The target is a Cro/C1-type helix-turn-helix DNA-binding domain from a Bacillaceae protein. The binder, an antibody Fv, sat on a charged surface of helices and loops.

Target: MRTRTYRLSIDKHLKKSSMSQNELARRLSMTSGNLSVLKSRDTVSLKVIARLMDIFELNSMEELFEEIEIK

Starting Fv: VH: EVQLVESGGGLVQPGGSLRLSCAASGYTGRRYRINWVRQAPGKGLEWVGWIRTYTGDPTYAADFKRRFTFSLDTSKSTAYLQMNSLRAEDTAVYYCAKAGGAGSKKPGAIDVWGQGTLVTVSS VL: DIQLTQSPSSLSASVGDRVTITCSASQDIGENLNWYQQKPGKAPKVLIYFADELESGVPSRFSGSGSGTDFTLTISSLQPEDFATYYCQQVSYNGATFGQGTKVEIK

Here is the predicted structure of the unmutated complex.
């Protein structure tokens, strides 16, 4: 039985936008360290999702996530 | 399909002002950029700047930042380029153009162009 | 301030020739480079985005490659409709720049 979940996928959007992680942290009003923690967690607030959608100019919330398999 | 139509070009004297309009139809998605790109006669393309349609945030190329202002009227699906203190070297065809956002499949690629509107700055 | 330098500025070629145009960036831009074609009297159109992705409807004879500072547009077998001016464009979150253009003429 395979368990599937999602994780926040930021790095592809940083690459596509030519934006550094430090600049993204500034736009999110957080430290770069807190952003690194956010990227490794399995949770994210709806407020942060909304900000990321605006910053990366996304039209589907699905674009912020990637499906992963858990052992 | 998305279509863009520029208007408002014409003859203006040096030091004058002119407002260009970019009317959009066939809108898809709410987060994209409207670019302004100009081309002087016989010359290459020059990026003037863009405005992000969802946030209204403009970005200008350094040479235009003080004289040109972008704005939106979302009720009319129209973007504007206000040009002030015009100079002879501002003579060009001005395009408005749609590009996808930073996180799109086509980051910043301009996939829809208007037909252009001619601005002539001469005495 | 990112500058793009295209080479050559112009070239003459025959139908069927392989044409290569280069674009060099003044700093590392990753893959954030697009290619456009413009025919006389017309608005430009995108050919290639993100360095090597072909736009829908663009013939497969067009291809892009490169990353970092050095990029190439290749037309594998030049056709009569390919005589035009080609522009590279870098795009970042904070702005964009066009190269100066490469005019491709019939020999």

The site spanned two stretches of the target, His13 to Arg27 and Met53 to Glu63. Antibody residues are labeled HC (heavy chain) or LC (light chain) and numbered sequentially along each chain; unlabeled residues are the target's. All structures and binding changes here were predicted by computer, with nothing measured at the bench.

## Mutant 1

HC G103S and P107D changed residues touching Phe56 and Lys16, while LC E31D and N32R changed two partners of Lys15. This variant was a drop, predicted to bind far worse than the starting lead. No reliable pose emerged to explain why.

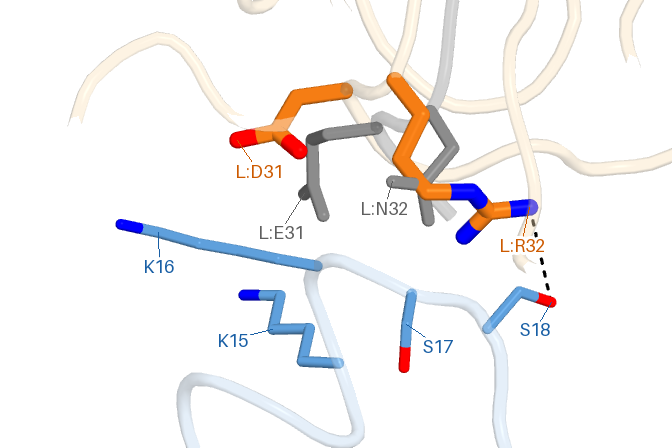
LC N32R and E31D near target Lys15 and Ser18, with old side chains gray, new ones orange and target residues blue. Here and below, any dashes link polar atoms that lie close in one sampled model; the description keeps to bonds found in a majority of the models.

## Mutant 2

HC R30Q, G103S and P107E and LC F50D altered contacts with Asn59, Phe56, Lys16 and Lys15. Relative to the current lead, they made the predicted interaction weaker. LC Asp50 paired with Lys16, but the Phe56 backbone hydrogen bond and the Lys15 salt bridge disappeared, perhaps outweighing that gain.

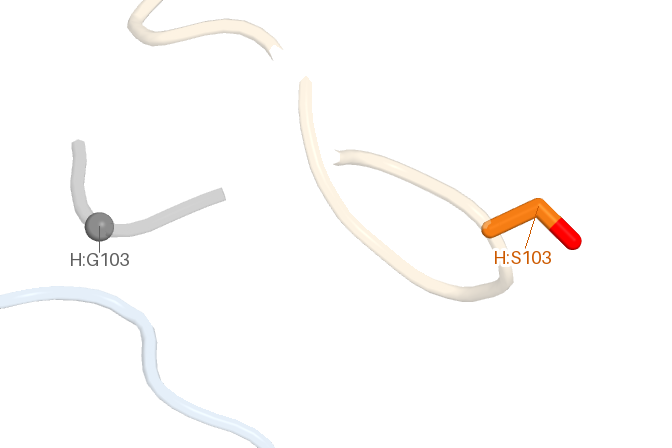
HC G103S, with the old binder overlaid on the new pose and no target residue close enough to draw.

## Mutant 3

HC R31H replaced an arginine that salt-bridged Asp54 and hydrogen-bonded to the Met53 and Leu58 backbones. Alongside came HC G101A and A102Y, near Glu57, and LC Y93F, at Ile55. The modelled interaction was weakened. HC His31 merely leaned on Glu57, and LC Phe93, lacking a hydroxyl, lost the Ile55 backbone bond. Either loss could have mattered.

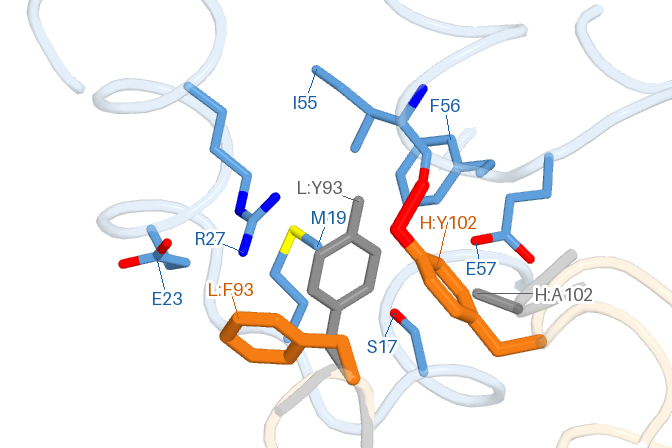
LC Y93F and HC A102Y around target Ser17, Arg27, Ile55 and Glu57.

## Mutant 4

HC G29S and A102G changed residues by Asn59 and Glu57; LC E31L and Y93H changed partners of Lys15 and Ile55. With these in place, the target was predicted to be engaged about as well as by the current lead, which stayed. New hydrogen bonds, from HC Ser29 to Asn59 and LC His93 to the Ser17 and Ser18 backbones, may have offset the lost Lys15 salt bridge.

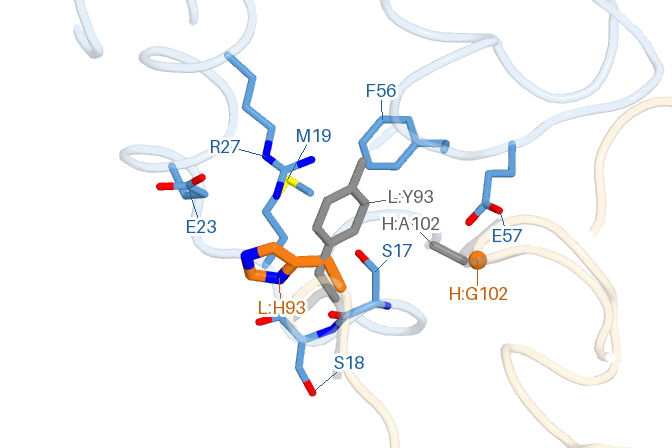
LC Y93H and HC A102G near target Ser17, Ser18 and Glu57.

## Mutant 5

HC G29Y, R31N, G101V and P107F replaced residues by Asn59, Asp54, Glu57 and Lys16, respectively. Predicted binding fell sharply, making this a drop. The pose was uncertain, though losing the charge and reach of HC Arg31 is a plausible cause.

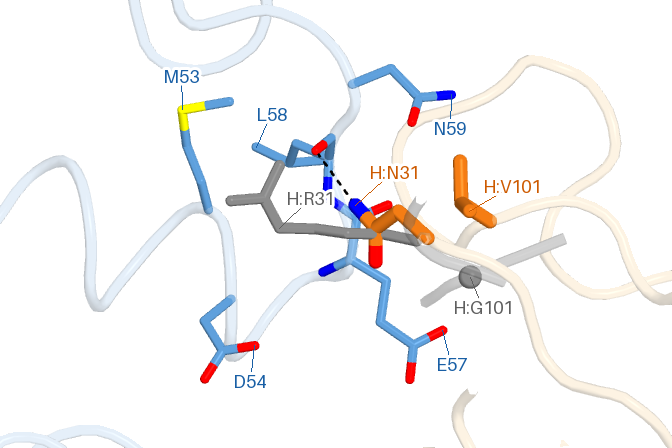
HC R31N and G101V near target Asp54 and Glu57.

## Mutant 6

LC E31A and N32R changed both polar partners of Lys15, joined by HC G101S, which grazed Glu57, and LC E55Q, without steady contact. They made the computed interaction weaker than the current lead's. No dependable pose formed, but swapping an acid away and an arginine in near Lys15 could have caused repulsion.

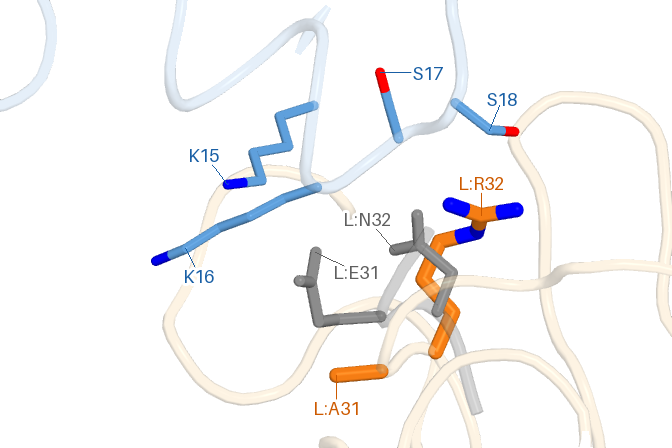
LC N32R and E31A beside target Lys15 and Ser18.

## Mutant 7

HC Y54M replaced a ring resting on Asp54, while HC A99T, HC K106N and LC G30E changed residues without steady contacts. The predicted interaction was strengthened, and this became the current lead. HC Met54 only brushed Asp54, leaving HC Thr55 to pack there, and HC Ala102 gained His13 packing and a Phe56 backbone bond. The benefit was probably indirect, and no single mutation can claim it.

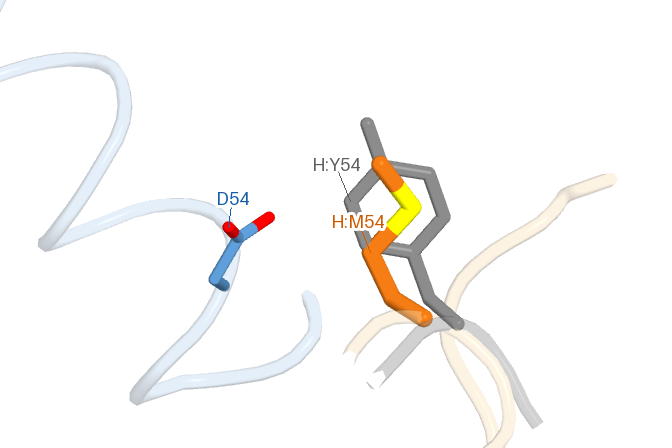
HC Y54M beside target Asp54.

## Mutant 8

HC R33A removed a salt bridge to Glu57, and LC Y93Q a ring lying against Met19, Arg27 and Ile55. LC E30Y and V91N changed residues with little or no contact. Predicted engagement was far worse than the current lead's. No pose was trustworthy, but the lost bridge and ring are likely suspects.

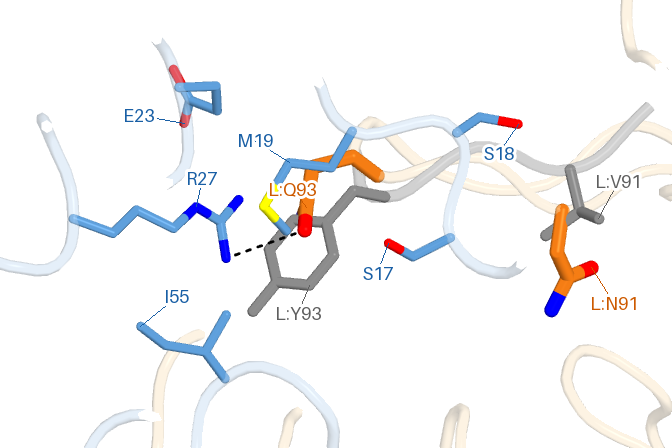
LC Y93Q and V91N near target Ser18, Met19 and Ile55.

## Mutant 9

HC R52G removed Glu57's other arginine partner. HC G101F and G103D enlarged glycines skimming the target, and LC Y93F removed the hydroxyl by Ile55. This was a drop, expected to bind far worse. With the pose unresolved, lost charge pairing and a crowded loop are only possibilities.

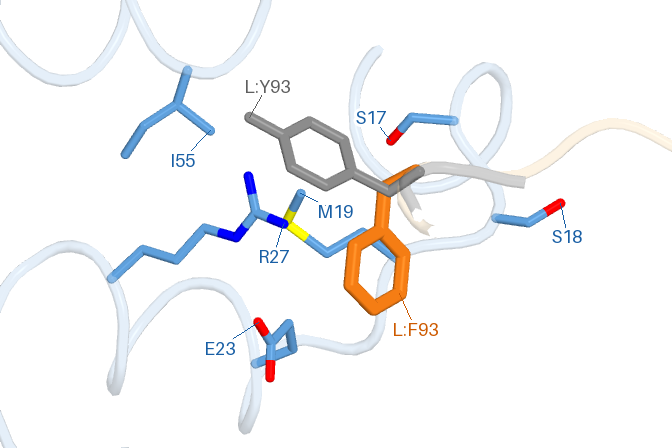
LC Y93F near target Met19, Arg27 and Ile55.

## Mutant 10

LC Y93F and N94D changed residues hydrogen-bonded to Ile55 and Arg27, alongside HC G101S, near Glu57, and HC I110F, without steady contact. They made the predicted interaction much weaker. LC Asp94 found no stable partner, the Ile55 bond vanished, and HC Arg52 sat near the like-charged Arg27, suggesting an unsettled interface.

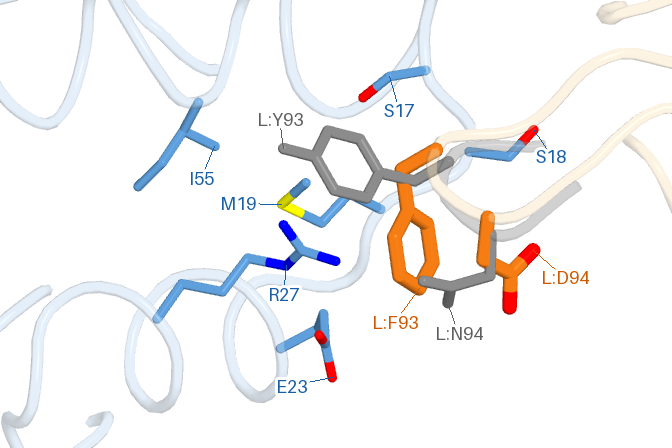
LC Y93F and N94D near target Glu23, Arg27 and Ile55.

## Mutant 11

HC R31H and R52Y replaced arginines paired with Asp54 and Glu57; LC S92L and N94E changed residues by Ser17 and Arg27. The modelled interaction was greatly weakened. No clear pose remained, possibly because two acids lost a partner at once.

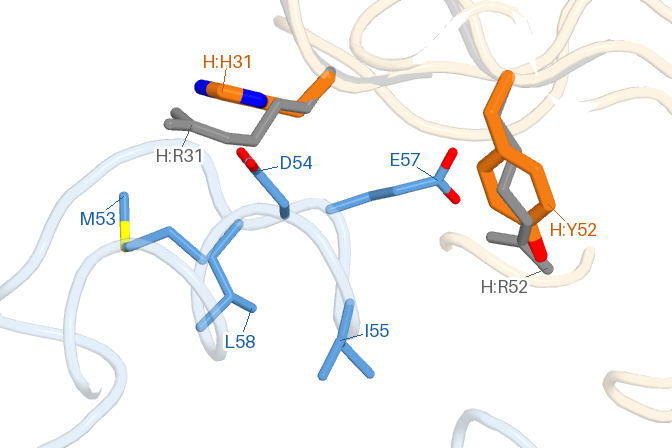
HC R31H and R52Y near target Asp54 and Glu57, overlaid on the earlier pose.

## Mutant 12

HC R31Y and Y32K changed residues at Asp54 and Glu57, and LC N32M and N94Q changed those hydrogen-bonded to Ser18 and Arg27. With these in place, computed engagement was far worse. The pose was unreliable, but a neighboring lysine apparently could not make up for the losses, HC Arg31 among them.

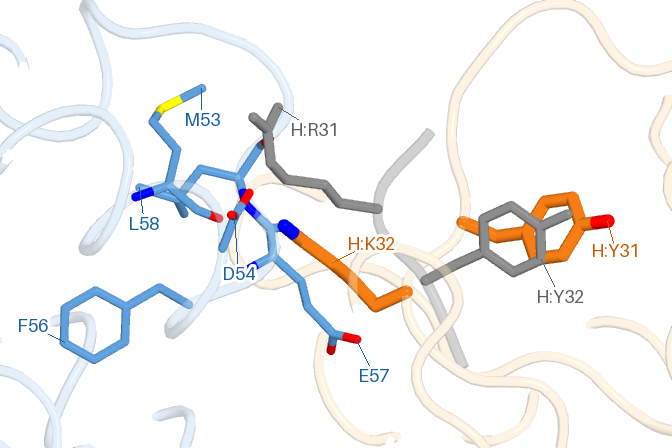
HC R31Y and Y32K near target Asp54 and Glu57, overlaid on the earlier pose.

## Mutant 13

HC R52N removed a Glu57 salt bridge, HC G103T altered a glycine near Leu58, and HC P107E and LC F50H replaced residues against Lys16. This variant was a drop, predicted to bind much worse. No pose settled the cause, though asparagine cannot supply arginine's charge.

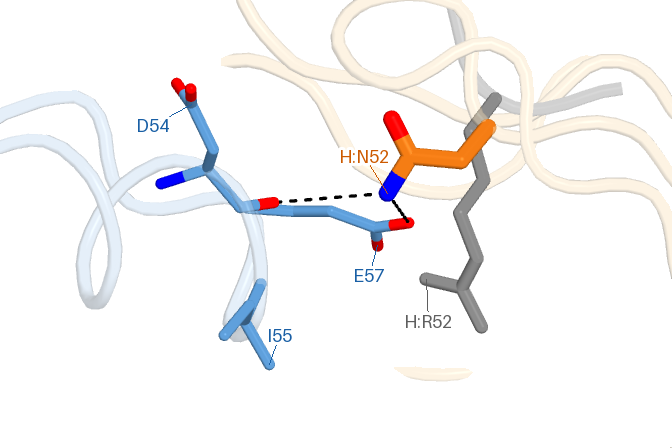
HC R52N near target Asp54 and Glu57.

## Mutant 14

HC Y32L, M54N and G103R changed light contacts with Glu57, Asp54 and Leu58, while LC Y93F removed the hydroxyl by Ile55. The predicted interaction became far weaker than the current lead's, with no credible pose to show why.

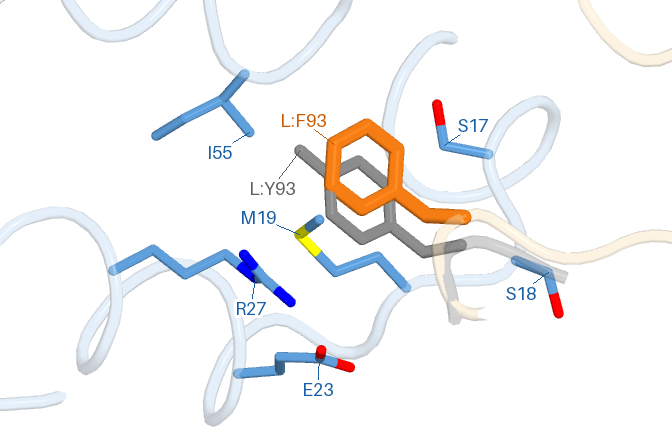
LC Y93F near target Met19 and Ile55, overlaid on the earlier pose.

## Mutant 15

HC G29K and Y32F changed residues with little or no contact. LC E31D shortened Lys15's salt-bridge partner, and LC N94D charged a residue hydrogen-bonded to Arg27. The predicted interaction was strengthened, making this the current lead. HC Lys29 packed on Asn59, LC Asp31 held Lys15, and LC Asp94 salt-bridged Arg27 despite nearby Glu23. That bridge may have helped, but it never formed in mutant 10, so context seemed to matter.

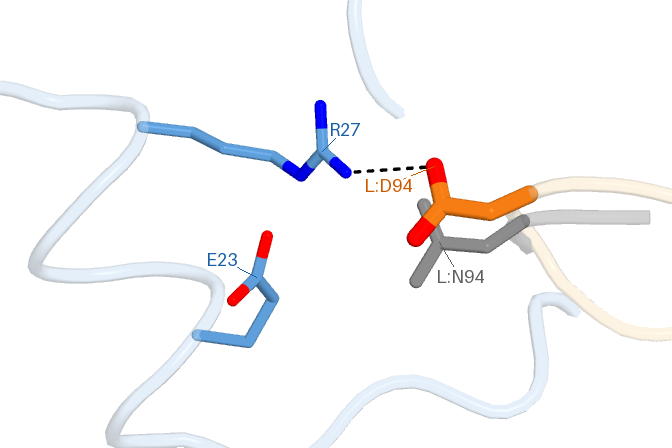
LC N94D beside target Glu23 and Arg27.

## Mutant 16

HC R31I and A102E changed partners of Asp54 and Phe56; LC D31E and D94W changed those of Lys15 and Arg27. Predicted engagement was far worse than the current lead's. The pose shifted and the salt bridges at all three mutated charged positions disappeared, which probably explains the decline.

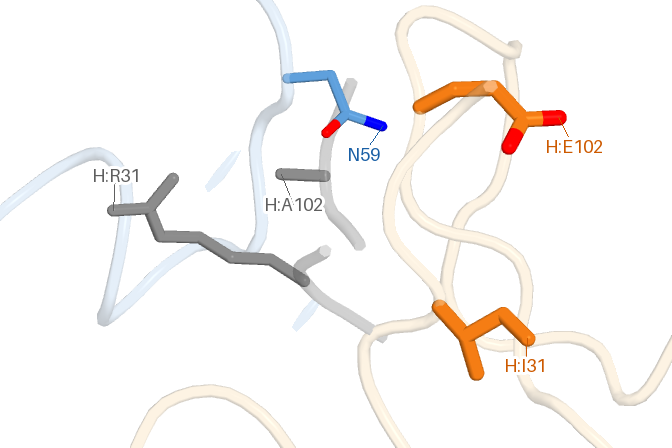
HC R31I and A102E near target Asn59, with the old binder overlaid on the new pose.

## Mutant 17

HC F32L, G101I and G103A changed residues skimming Glu57 and Leu58, and LC Y93N removed the ring against Met19 and Ile55. This was a drop, predicted to bind far worse. The pose was uncertain; lost packing or a less flexible loop might be responsible.

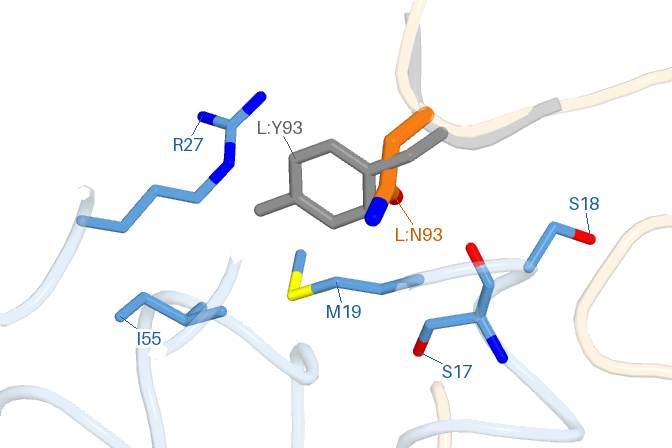
LC Y93N near target Met19, Arg27 and Ile55, overlaid on the earlier pose.

## What the target wants

The best design was mutant 15, carrying HC G29K, Y32F, Y54M, A99T and K106N with LC G30E, E31D and N94D. It was predicted to bind far better than the start, with moderate confidence in its interface.

Final Fv: VH: EVQLVESGGGLVQPGGSLRLSCAASGYTKRRFRINWVRQAPGKGLEWVGWIRTMTGDPTYAADFKRRFTFSLDTSKSTAYLQMNSLRAEDTAVYYCAKTGGAGSKNPGAIDVWGQGTLVTVSS VL: DIQLTQSPSSLSASVGDRVTITCSASQDIEDNLNWYQQKPGKAPKVLIYFADELESGVPSRFSGSGSGTDFTLTISSLQPEDFATYYCQQVSYDGATFGQGTKVEIK

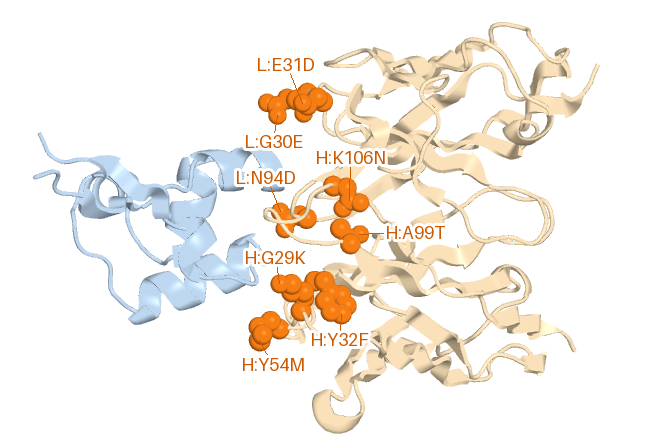
The final complex, with the target pale blue, the binder pale orange and changed side chains as orange spheres.

The predictions favored matching each charged patch. Asp54 and Glu57 were best met by arginines at HC 31, 33 and 52, whose long side chains offered both packing and salt bridges. Lys15 and Arg27 suited aspartates at LC 31 and 94, although neither guaranteed a gain. LC 93 favored a ring that can donate a hydrogen bond: tyrosine, with histidine tolerated in one combination.

The predictions also favored keeping HC Gly101 and Gly103, a small residue at HC 102, LC Asn32 against Ser18, and HC Pro107 and LC Phe50 against Lys16. Avoid removing the three arginines, enlarging those glycines or putting phenylalanine at LC 93. Every mutant that did so fared worse, though always with other mutations alongside.